Q: The target is 2,5-diamino-6-ribosylamino-4(3H)-pyrimidinone 5'-phosphate reductase from the Stenosarchaea group.

Target sequence: MRPYVIINAAMSADGKLATRERKQTKISGPDDFLRVDRLRADSDAIMVGIGTILSDDPSLRLKSDEYAAVRKAGGKDPHPMRVVIDSAARMPADGDMFKKGLGRVVVFVSDKAPKEKCDALREKATVISAGKESVDLAVVLDELAKLGVDKLMVEGGATLLWSFFSSGLFDEIRIYIGALIIGGKDAPTFADGAGFTDPEEFTRLSLKNIEKIDDGVLLTWIKKA

Starting nanobody, numbered sequentially: EVQLVESGGGLVQPGGSLTLSCAASGSILSVEVMAWYRQAPGKKRELVAGININGRTNYMDSVKGRFTISRDNAKNSVYLQMNSLRAEDTAVYYCTAYATAGGRNYSDIYWGQGTLVTVSS

Computed backbone of the complex, before any changes:
Amino acid sequence: MRPYVIINAAMSADGKLATRERKQTKISGPDDFLRVDRLRADSDAIMVGIGTILSDDPSLRLKSDEYAAVRKAGGKDPHPMRVVIDSAARMPADGDMFKKGLGRVVVFVSDKAPKEKCDALREKATVISAGKESVDLAVVLDELAKLGVDKLMVEGGATLLWSFFSSGLFDEIRIYIGALIIGGKDAPTFADGAGFTDPEEFTRLSLKNIEKIDDGVLLTWIKKA
Amino acid sequence: EVQLVESGGGLVQPGGSLTLSCAASGSILSVEVMAWYRQAPGKKRELVAGININGRTNYMDSVKGRFTISRDNAKNSVYLQMNSLRAEDTAVYYCTAYATAGGRNYSDIYWGQGTLVTVSS
Repeated sequence: MRPYVIINAAMSADGKLATRERKQTKISGPDDFLRVDRLRADSDAIMVGIGTILSDDPSLRLKSDEYAAVRKAGGKDPHPMRVVIDSAARMPADGDMFKKGLGRVVVFVSDKAPKEKCDALREKATVISAGKESVDLAVVLDELAKLGVDKLMVEGGATLLWSFFSSGLFDEIRIYIGALIIGGKDAPTFADGAGFTDPEEFTRLSLKNIEKIDDGVLLTWIKKA
Repeated sequence: EVQLVESGGGLVQPGGSLTLSCAASGSILSVEVMAWYRQAPGKKRELVAGININGRTNYMDSVKGRFTISRDNAKNSVYLQMNSLRAEDTAVYYCTAYATAGGRNYSDIYWGQGTLVTVSS
């Protein structure tokens, strides 16, 4: 049985995640950042793709000491597991993910990942092979369930998100729509990839909640069966 | 809204026992963690014991073997059995819950008003 998967992202009012130059753009305000930290606190694991690691060098840490203390009070690690999807084992060994006290790191690679790079990562992380040419998300989710992950938060980037949408291996979407227009036909969107062209194949959603946060809006969608 | 009400505090002699109770009420979808914190005069608030929905517990070192935390998931209630009480256990004890209120899709931390425990001859 796979984890419950919550996809979380922020986009502009015109649906862009970043500029066409693919530089990170601040879309969330302070209350939305607090909301994201609460979602991290509720999650057993937080996942990103290698592209986000290479561009942003994120820590994926839970920022609130109070929420970390609550997790500890409940007998859990104070920080959620942090998961990277990295088919070719490109993750640098000296990034912010590896600073001490931030929670366990798990890296999923494909069979094609170079052994030397995997061995280097194993000094600081658990490295699991999940797929021949590229990482297979169905295998990833099964492995995460074996590791005790019941709730998985996926933070992006755009390629990883499309993999979840196209495979249907998600349950819930939380999307913050910020009060700005980014524009650009080549700017990354929430669901970049091959895309569906047949309306019968479109992923269908049910609206669960609408909430104004800062100057924007949070939409919560549930995947229809 | 989630509300927490503590009871069971009081005055007790060293070596004595007390049971603290706390119930969460209101519109509640789930209560993942319930815990007891305490604050003595001039000190910072500290975790005493916590218990998650599956019964997994955590205790501060100084109370292990003397205090037992338990919960009743059907009543959204948590209990703290305090045995072999010592003068240093004197504090205001606060109930907390990490809970999802009805109509929400996130958890938050809720606190009670506290109940005083005094251990004195």

A: All structures and binding effects described here are computed predictions, not laboratory measurements.

Q: True or false: S30R/V33I/N58R/N105T would cost the nanobody some binding.

A: True, the predicted loss is large, so the starting design remains our reference, the best so far. In it, binder V33 rests against target V70, A73 and G74, while binder N58 and N105 hydrogen-bond to the target's K72 backbone and T220, respectively. Binder S30 has no steady contact. The new design cannot be placed reliably, and no single change can be blamed.

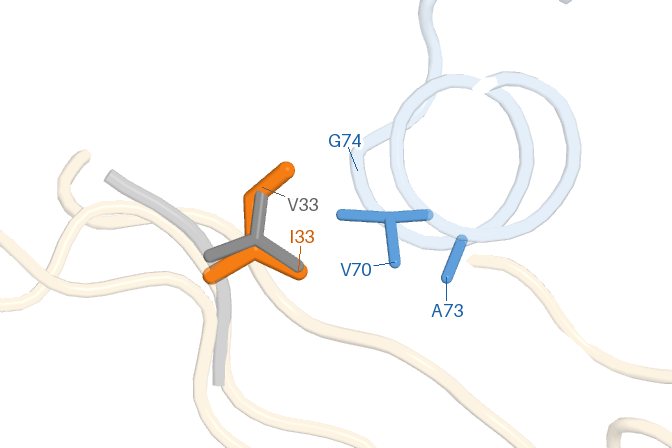
V33I beside target V70, A73 and G74, with the old side chain gray, the new one orange and target residues blue. Only one of the repeated predictions is pictured each time, with dashes for its possible hydrogen bonds; the text follows the consensus of the predictions, so the two can differ.

Q: Does V33Y alone compromise binding?

A: Yes, severely in the prediction, and no reliable pose emerges. Valine's place against target V70, A73 and G74 probably has too little room for an aromatic ring.

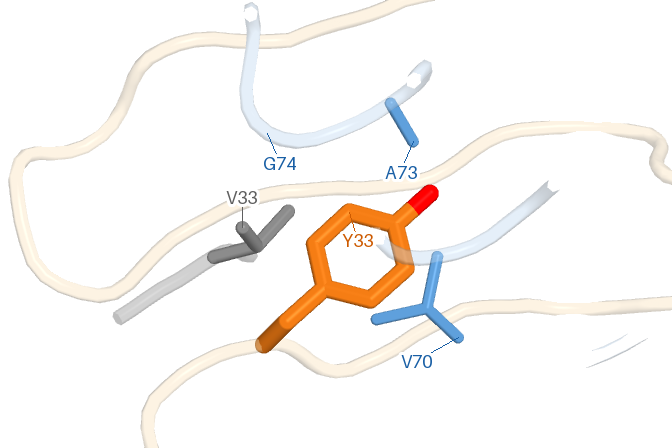
V33Y with target V70, A73 and G74.

Q: Is Y98H tolerated without loss of affinity?

A: No, predicted affinity falls and the pose becomes uncertain. Y98, in the binder's CDR3, hydrogen-bonds to target D42 and lies against target Y67 and V70. The shorter histidine may be unable to do both jobs.

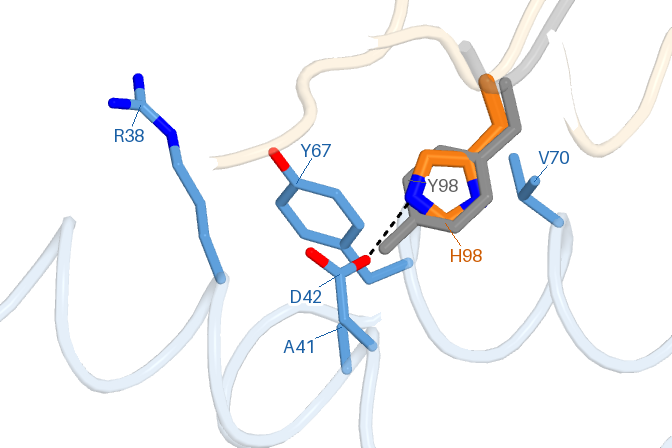
Y98H with target D42, Y67 and V70.

Q: True or false: E32R would cost some binding.

A: False, predicted binding stays about the same, and the change is not kept. This CDR1 glutamate has no steady contact, whereas arginine forms a salt bridge and hydrogen bond with target D42. It also approaches target K76 and K151, whose positive charges may cancel the benefit.

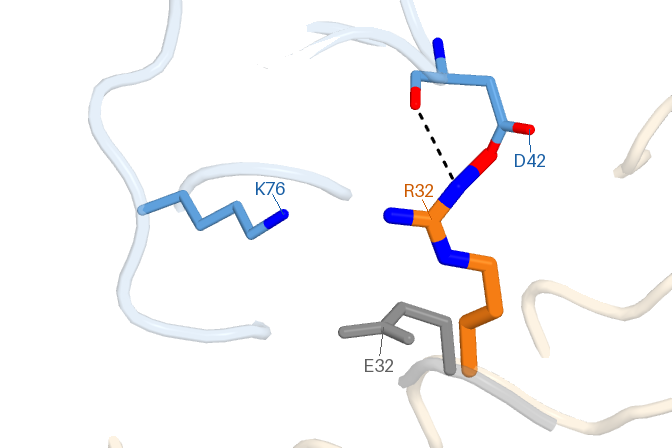
E32R with target D42 and K76.

Q: Does S107K compromise binding relative to the reference?

A: No, it is a predicted improvement and becomes the reference. The CDR3 serine hydrogen-bonds to target D42 through its backbone. Lysine instead lies against that aspartate and forms a salt bridge, suggesting that this is a good place for a positive charge.

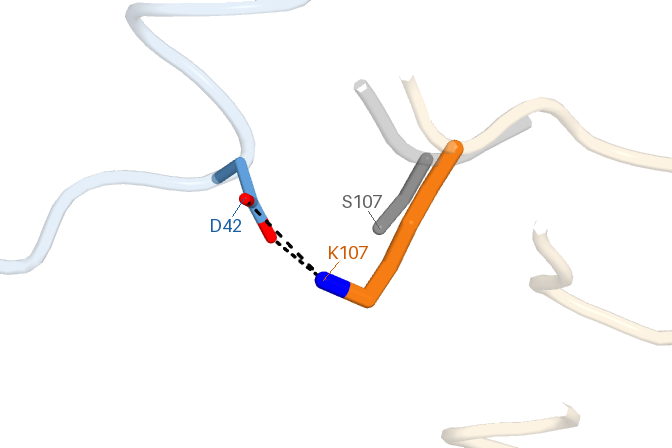
S107K with target D42.

Q: Is V31I/N58Y/T100L/K107R tolerated?

A: Yes, and modelled affinity even improves, so all four changes carry forward. At binder position 58, tyrosine trades a hydrogen bond to the target backbone for packing against target K72 and A73. Nearby, binder L47 reaches target K72, and binder I51 gains a backbone hydrogen bond with target A73. Arginine preserves the bridge to target D42, while binder positions 31 and 100 have no steady contact before or after. The tyrosine is a plausible contributor, but its effect is not isolated.

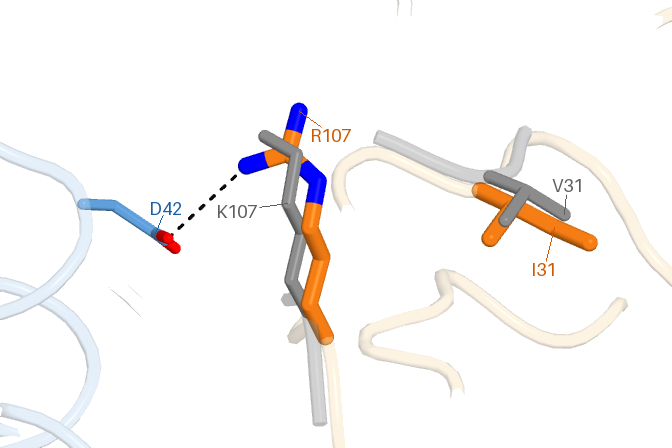
K107R and V31I, shown with target D42.

Q: True or false: R56K/Y58H/R107Q/I109L would weaken binding.

A: True, the computed loss is large. Glutamine still hydrogen-bonds to target D42 but cannot form the salt bridge, and leucine loses isoleucine's contact with target Y67. Lysine and histidine preserve packing on target G75, K72 and A73, with lysine adding a hydrogen bond. The lost charge pair and altered CDR3 packing may both matter.

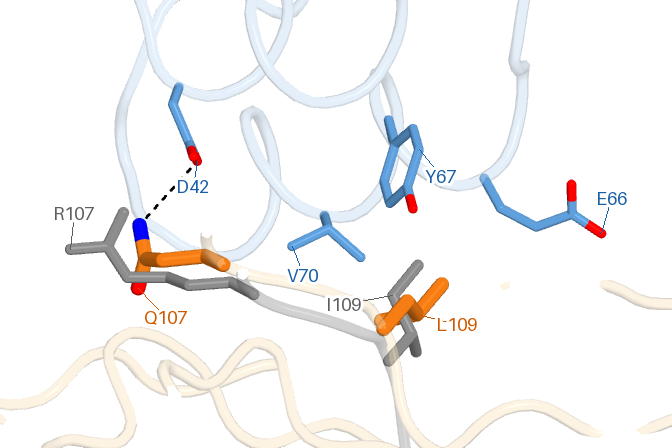
I109L and R107Q with target D42, E66, Y67 and V70.

Q: Does I28D/Y58A/N105S/R107K compromise binding?

A: Yes, it is predicted to bind less well. Alanine reaches target A73 but not K72, and binder V33 loses target V70. Lysine keeps the bridge to target D42, and binder positions 28 and 105 make little or no contact either way. Reduced packing seems the likeliest cause.

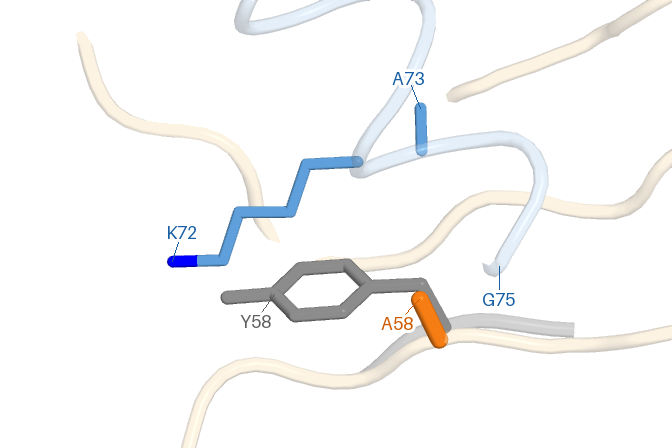
Y58A with target K72, A73 and G75.

Q: Is Y58S/I109L tolerated without loss of affinity?

A: No, predicted affinity drops sharply. Leucine retains contact with target E66, Y67 and V70. However, binder S58 and L47 both miss target K72, and binder I51 loses its bond to target A73. This suggests the tyrosine ring is useful, though leucine's different shape could also hurt.

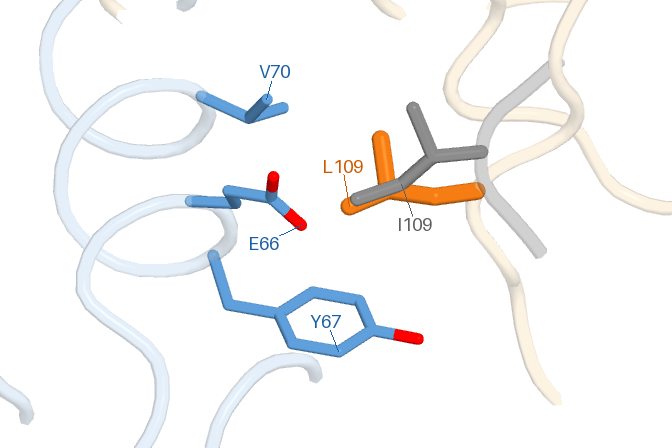
I109L with target E66, Y67 and V70.

Q: True or false: R56Y/Y106D would cost some binding.

A: False, it gains predicted binding and becomes the reference. Binder Y56 covers target G74 as well as G75, and glycines leave backbone accessible to a flat ring. Binder D106 gives up tyrosine's packing on target R38 for salt bridges with target K151 and R174. Together, these gains apparently outweigh the aspartate's closeness to target D42 and some lost contacts, including binder Y98 against target Y67.

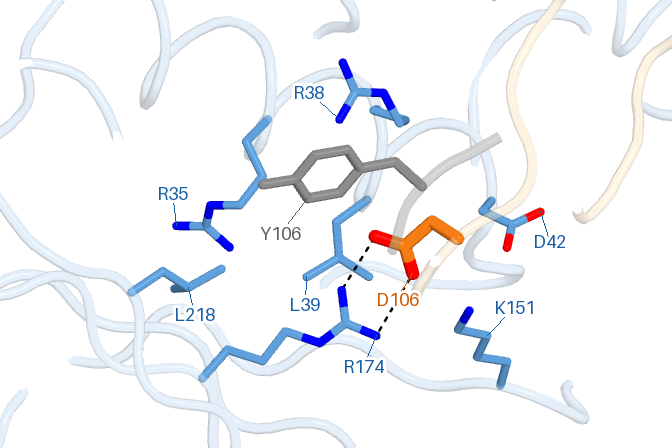
Y106D with target R38, D42, K151 and R174.

Q: Does V33F/Y56R/Y58K/N105S compromise binding?

A: Yes, it is predicted to be far worse, with no dependable pose. It removes both tyrosines covering target K72 through G75 and the asparagine touching target R174. It also puts a ring at binder position 33, which the earlier V33Y result suggests could be damaging enough.

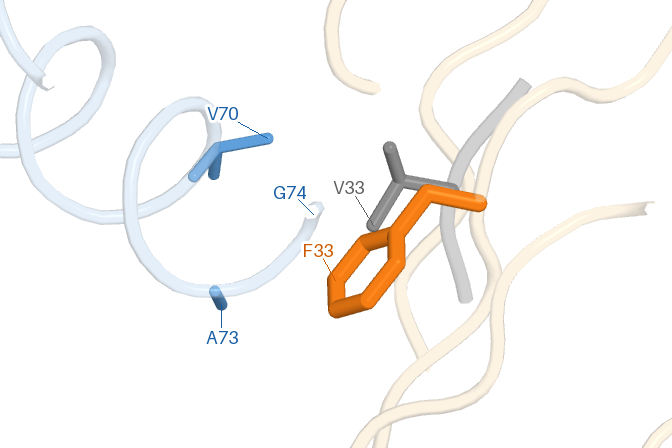
V33F with target V70, A73 and G74.

Q: Is G50T/Y56E/Y58D/Y98R tolerated?

A: No, much of the modelled affinity is lost, and the binder's placement is unclear. Charged side chains replace three packing tyrosines, including the one bonded to target D42, and threonine adds bulk where glycine grazes target A73. Any of these could contribute.

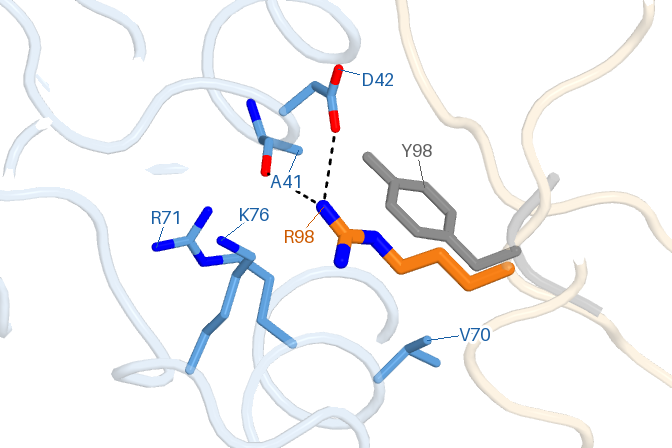
Y98R with target D42, V70, R71 and K76.

Q: True or false: G50V/Y98W would weaken binding.

A: True, by a wide predicted margin, and there is no trustworthy pose to inspect. Tryptophan lacks tyrosine's hydroxyl for bonding to target D42, while valine may crowd target A73.

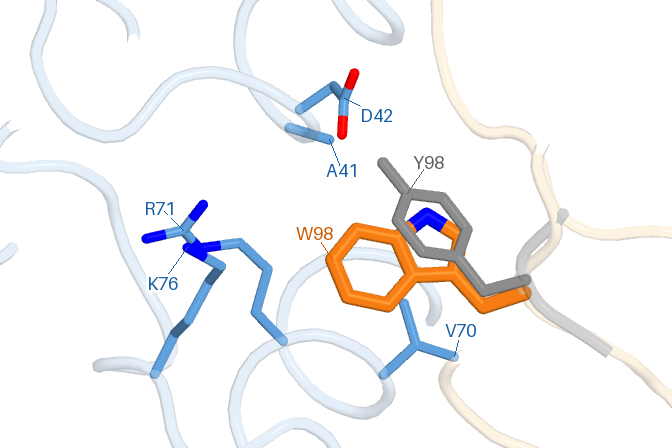
Y98W with target A41, D42 and V70.

Q: Does D106Y/R107G compromise binding relative to the reference?

A: Yes, computed binding is much weaker. Tyrosine lies against target R35 and R38, and glycine hardly reaches the target. The salt bridges to target K151, R174 and D42 all disappear, and the new packing apparently cannot replace them. Glycine may also loosen the loop.

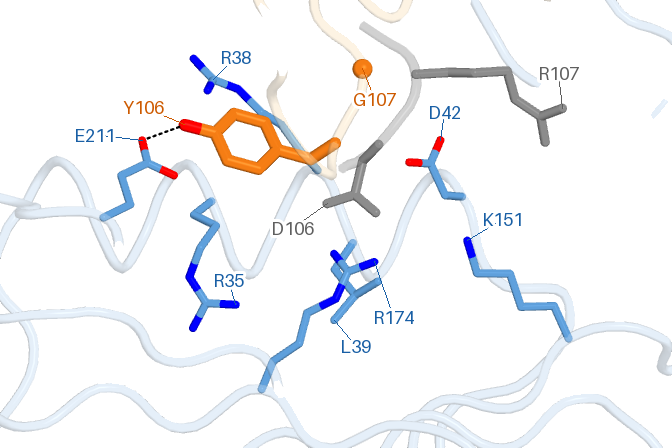
D106Y/R107G with target R35, R38, D42, K151 and R174.

Q: Is Y56K/Y58H tolerated without loss of affinity?

A: No, affinity is expected to fall. Lysine gains a hydrogen bond to the target's G75 backbone but loses its G74 contact, while histidine still touches target K72 and A73. The broader tyrosine rings may cover this stretch better.

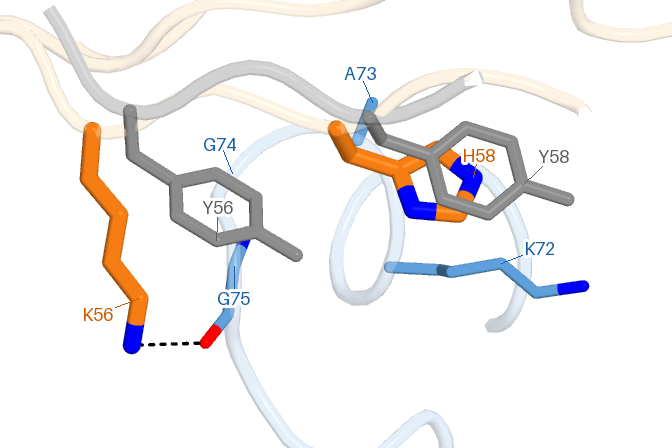
Y56K/Y58H with target K72, A73, G74 and G75.

Q: True or false: G50Y/N52E/Y56H/Y98W would cost some binding.

A: True, predicted binding declines, and the pose changes. Binder Y50 meets target P30 and D215, binder E52 pairs with target K26, binder H56 bonds to target D215, and binder W98 rests on target F33. Their former partners, including target D42 and G74, are abandoned, suggesting that this surface no longer fits the original site.

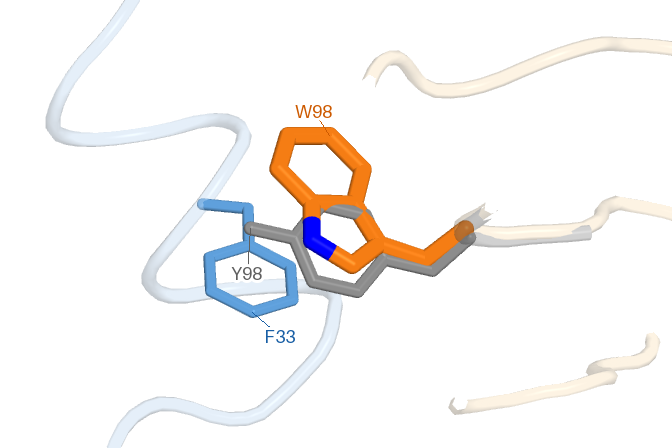
Y98W with target F33, the old binder superimposed on the new pose.

Q: Does G50A/D108E compromise binding?

A: Yes, the prediction is weaker. Binder D108 forms a salt bridge with target R38 and a hydrogen bond with target Y67, whereas the longer glutamate merely packs against that arginine. Alanine settles on target A73, but binder V33, Y37 and Y58 lose contacts along that helix. Either change could disturb a close fit.

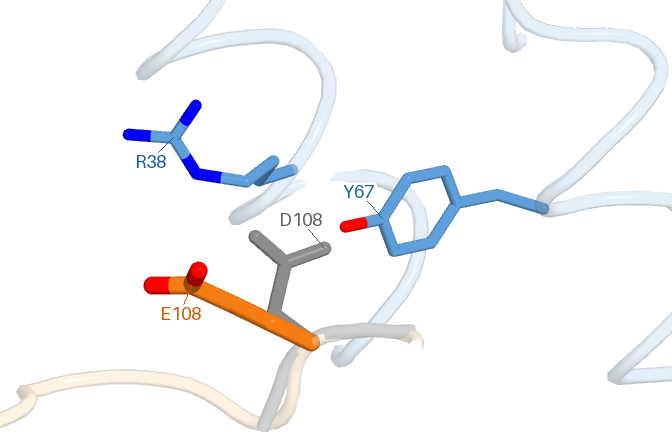
D108E with target R38 and Y67.

Q: Which design is best overall?

A: The one carrying V31I/R56Y/N58Y/T100L/Y106D/S107R. It is predicted to bind far better than the start, with a confidently modelled interface.

Its sequence: EVQLVESGGGLVQPGGSLTLSCAASGSILSIEVMAWYRQAPGKKRELVAGININGYTYYMDSVKGRFTISRDNAKNSVYLQMNSLRAEDTAVYYCTAYALAGGRNDRDIYWGQGTLVTVSS

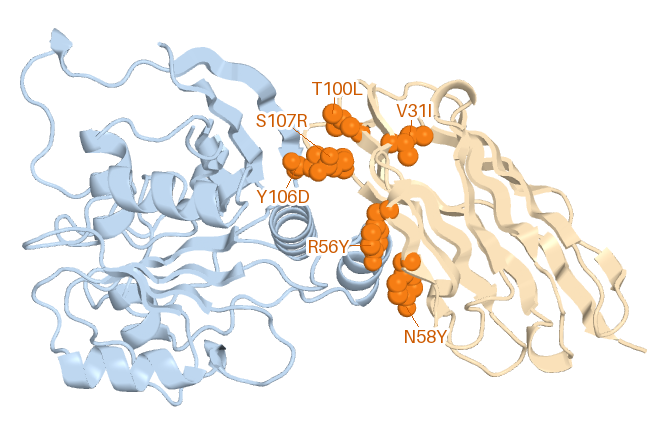
The final complex, with the target pale blue, the binder pale orange and side chains that differ from the start as orange spheres.

Q: What does this target want from a binder?

A: The predictions favor matched charges in CDR3: aspartate at 106 for target K151 and R174, arginine or lysine at 107 for target D42, and aspartate at 108 for target R38. They also favor close packing from target E66 through G75, supplied by binder V33, I109 and tyrosines at 56, 58 and 98. Binder Y98 and N52 add hydrogen bonds, with support from framework Y37, R45 and L47.

They argue against enlarging binder V33, replacing those tyrosines or removing the CDR3 salt bridges. Keeping binder G50 and I109 also looks prudent, although the evidence there, as for positions 56, 58, 106 and 108, comes only from combined changes.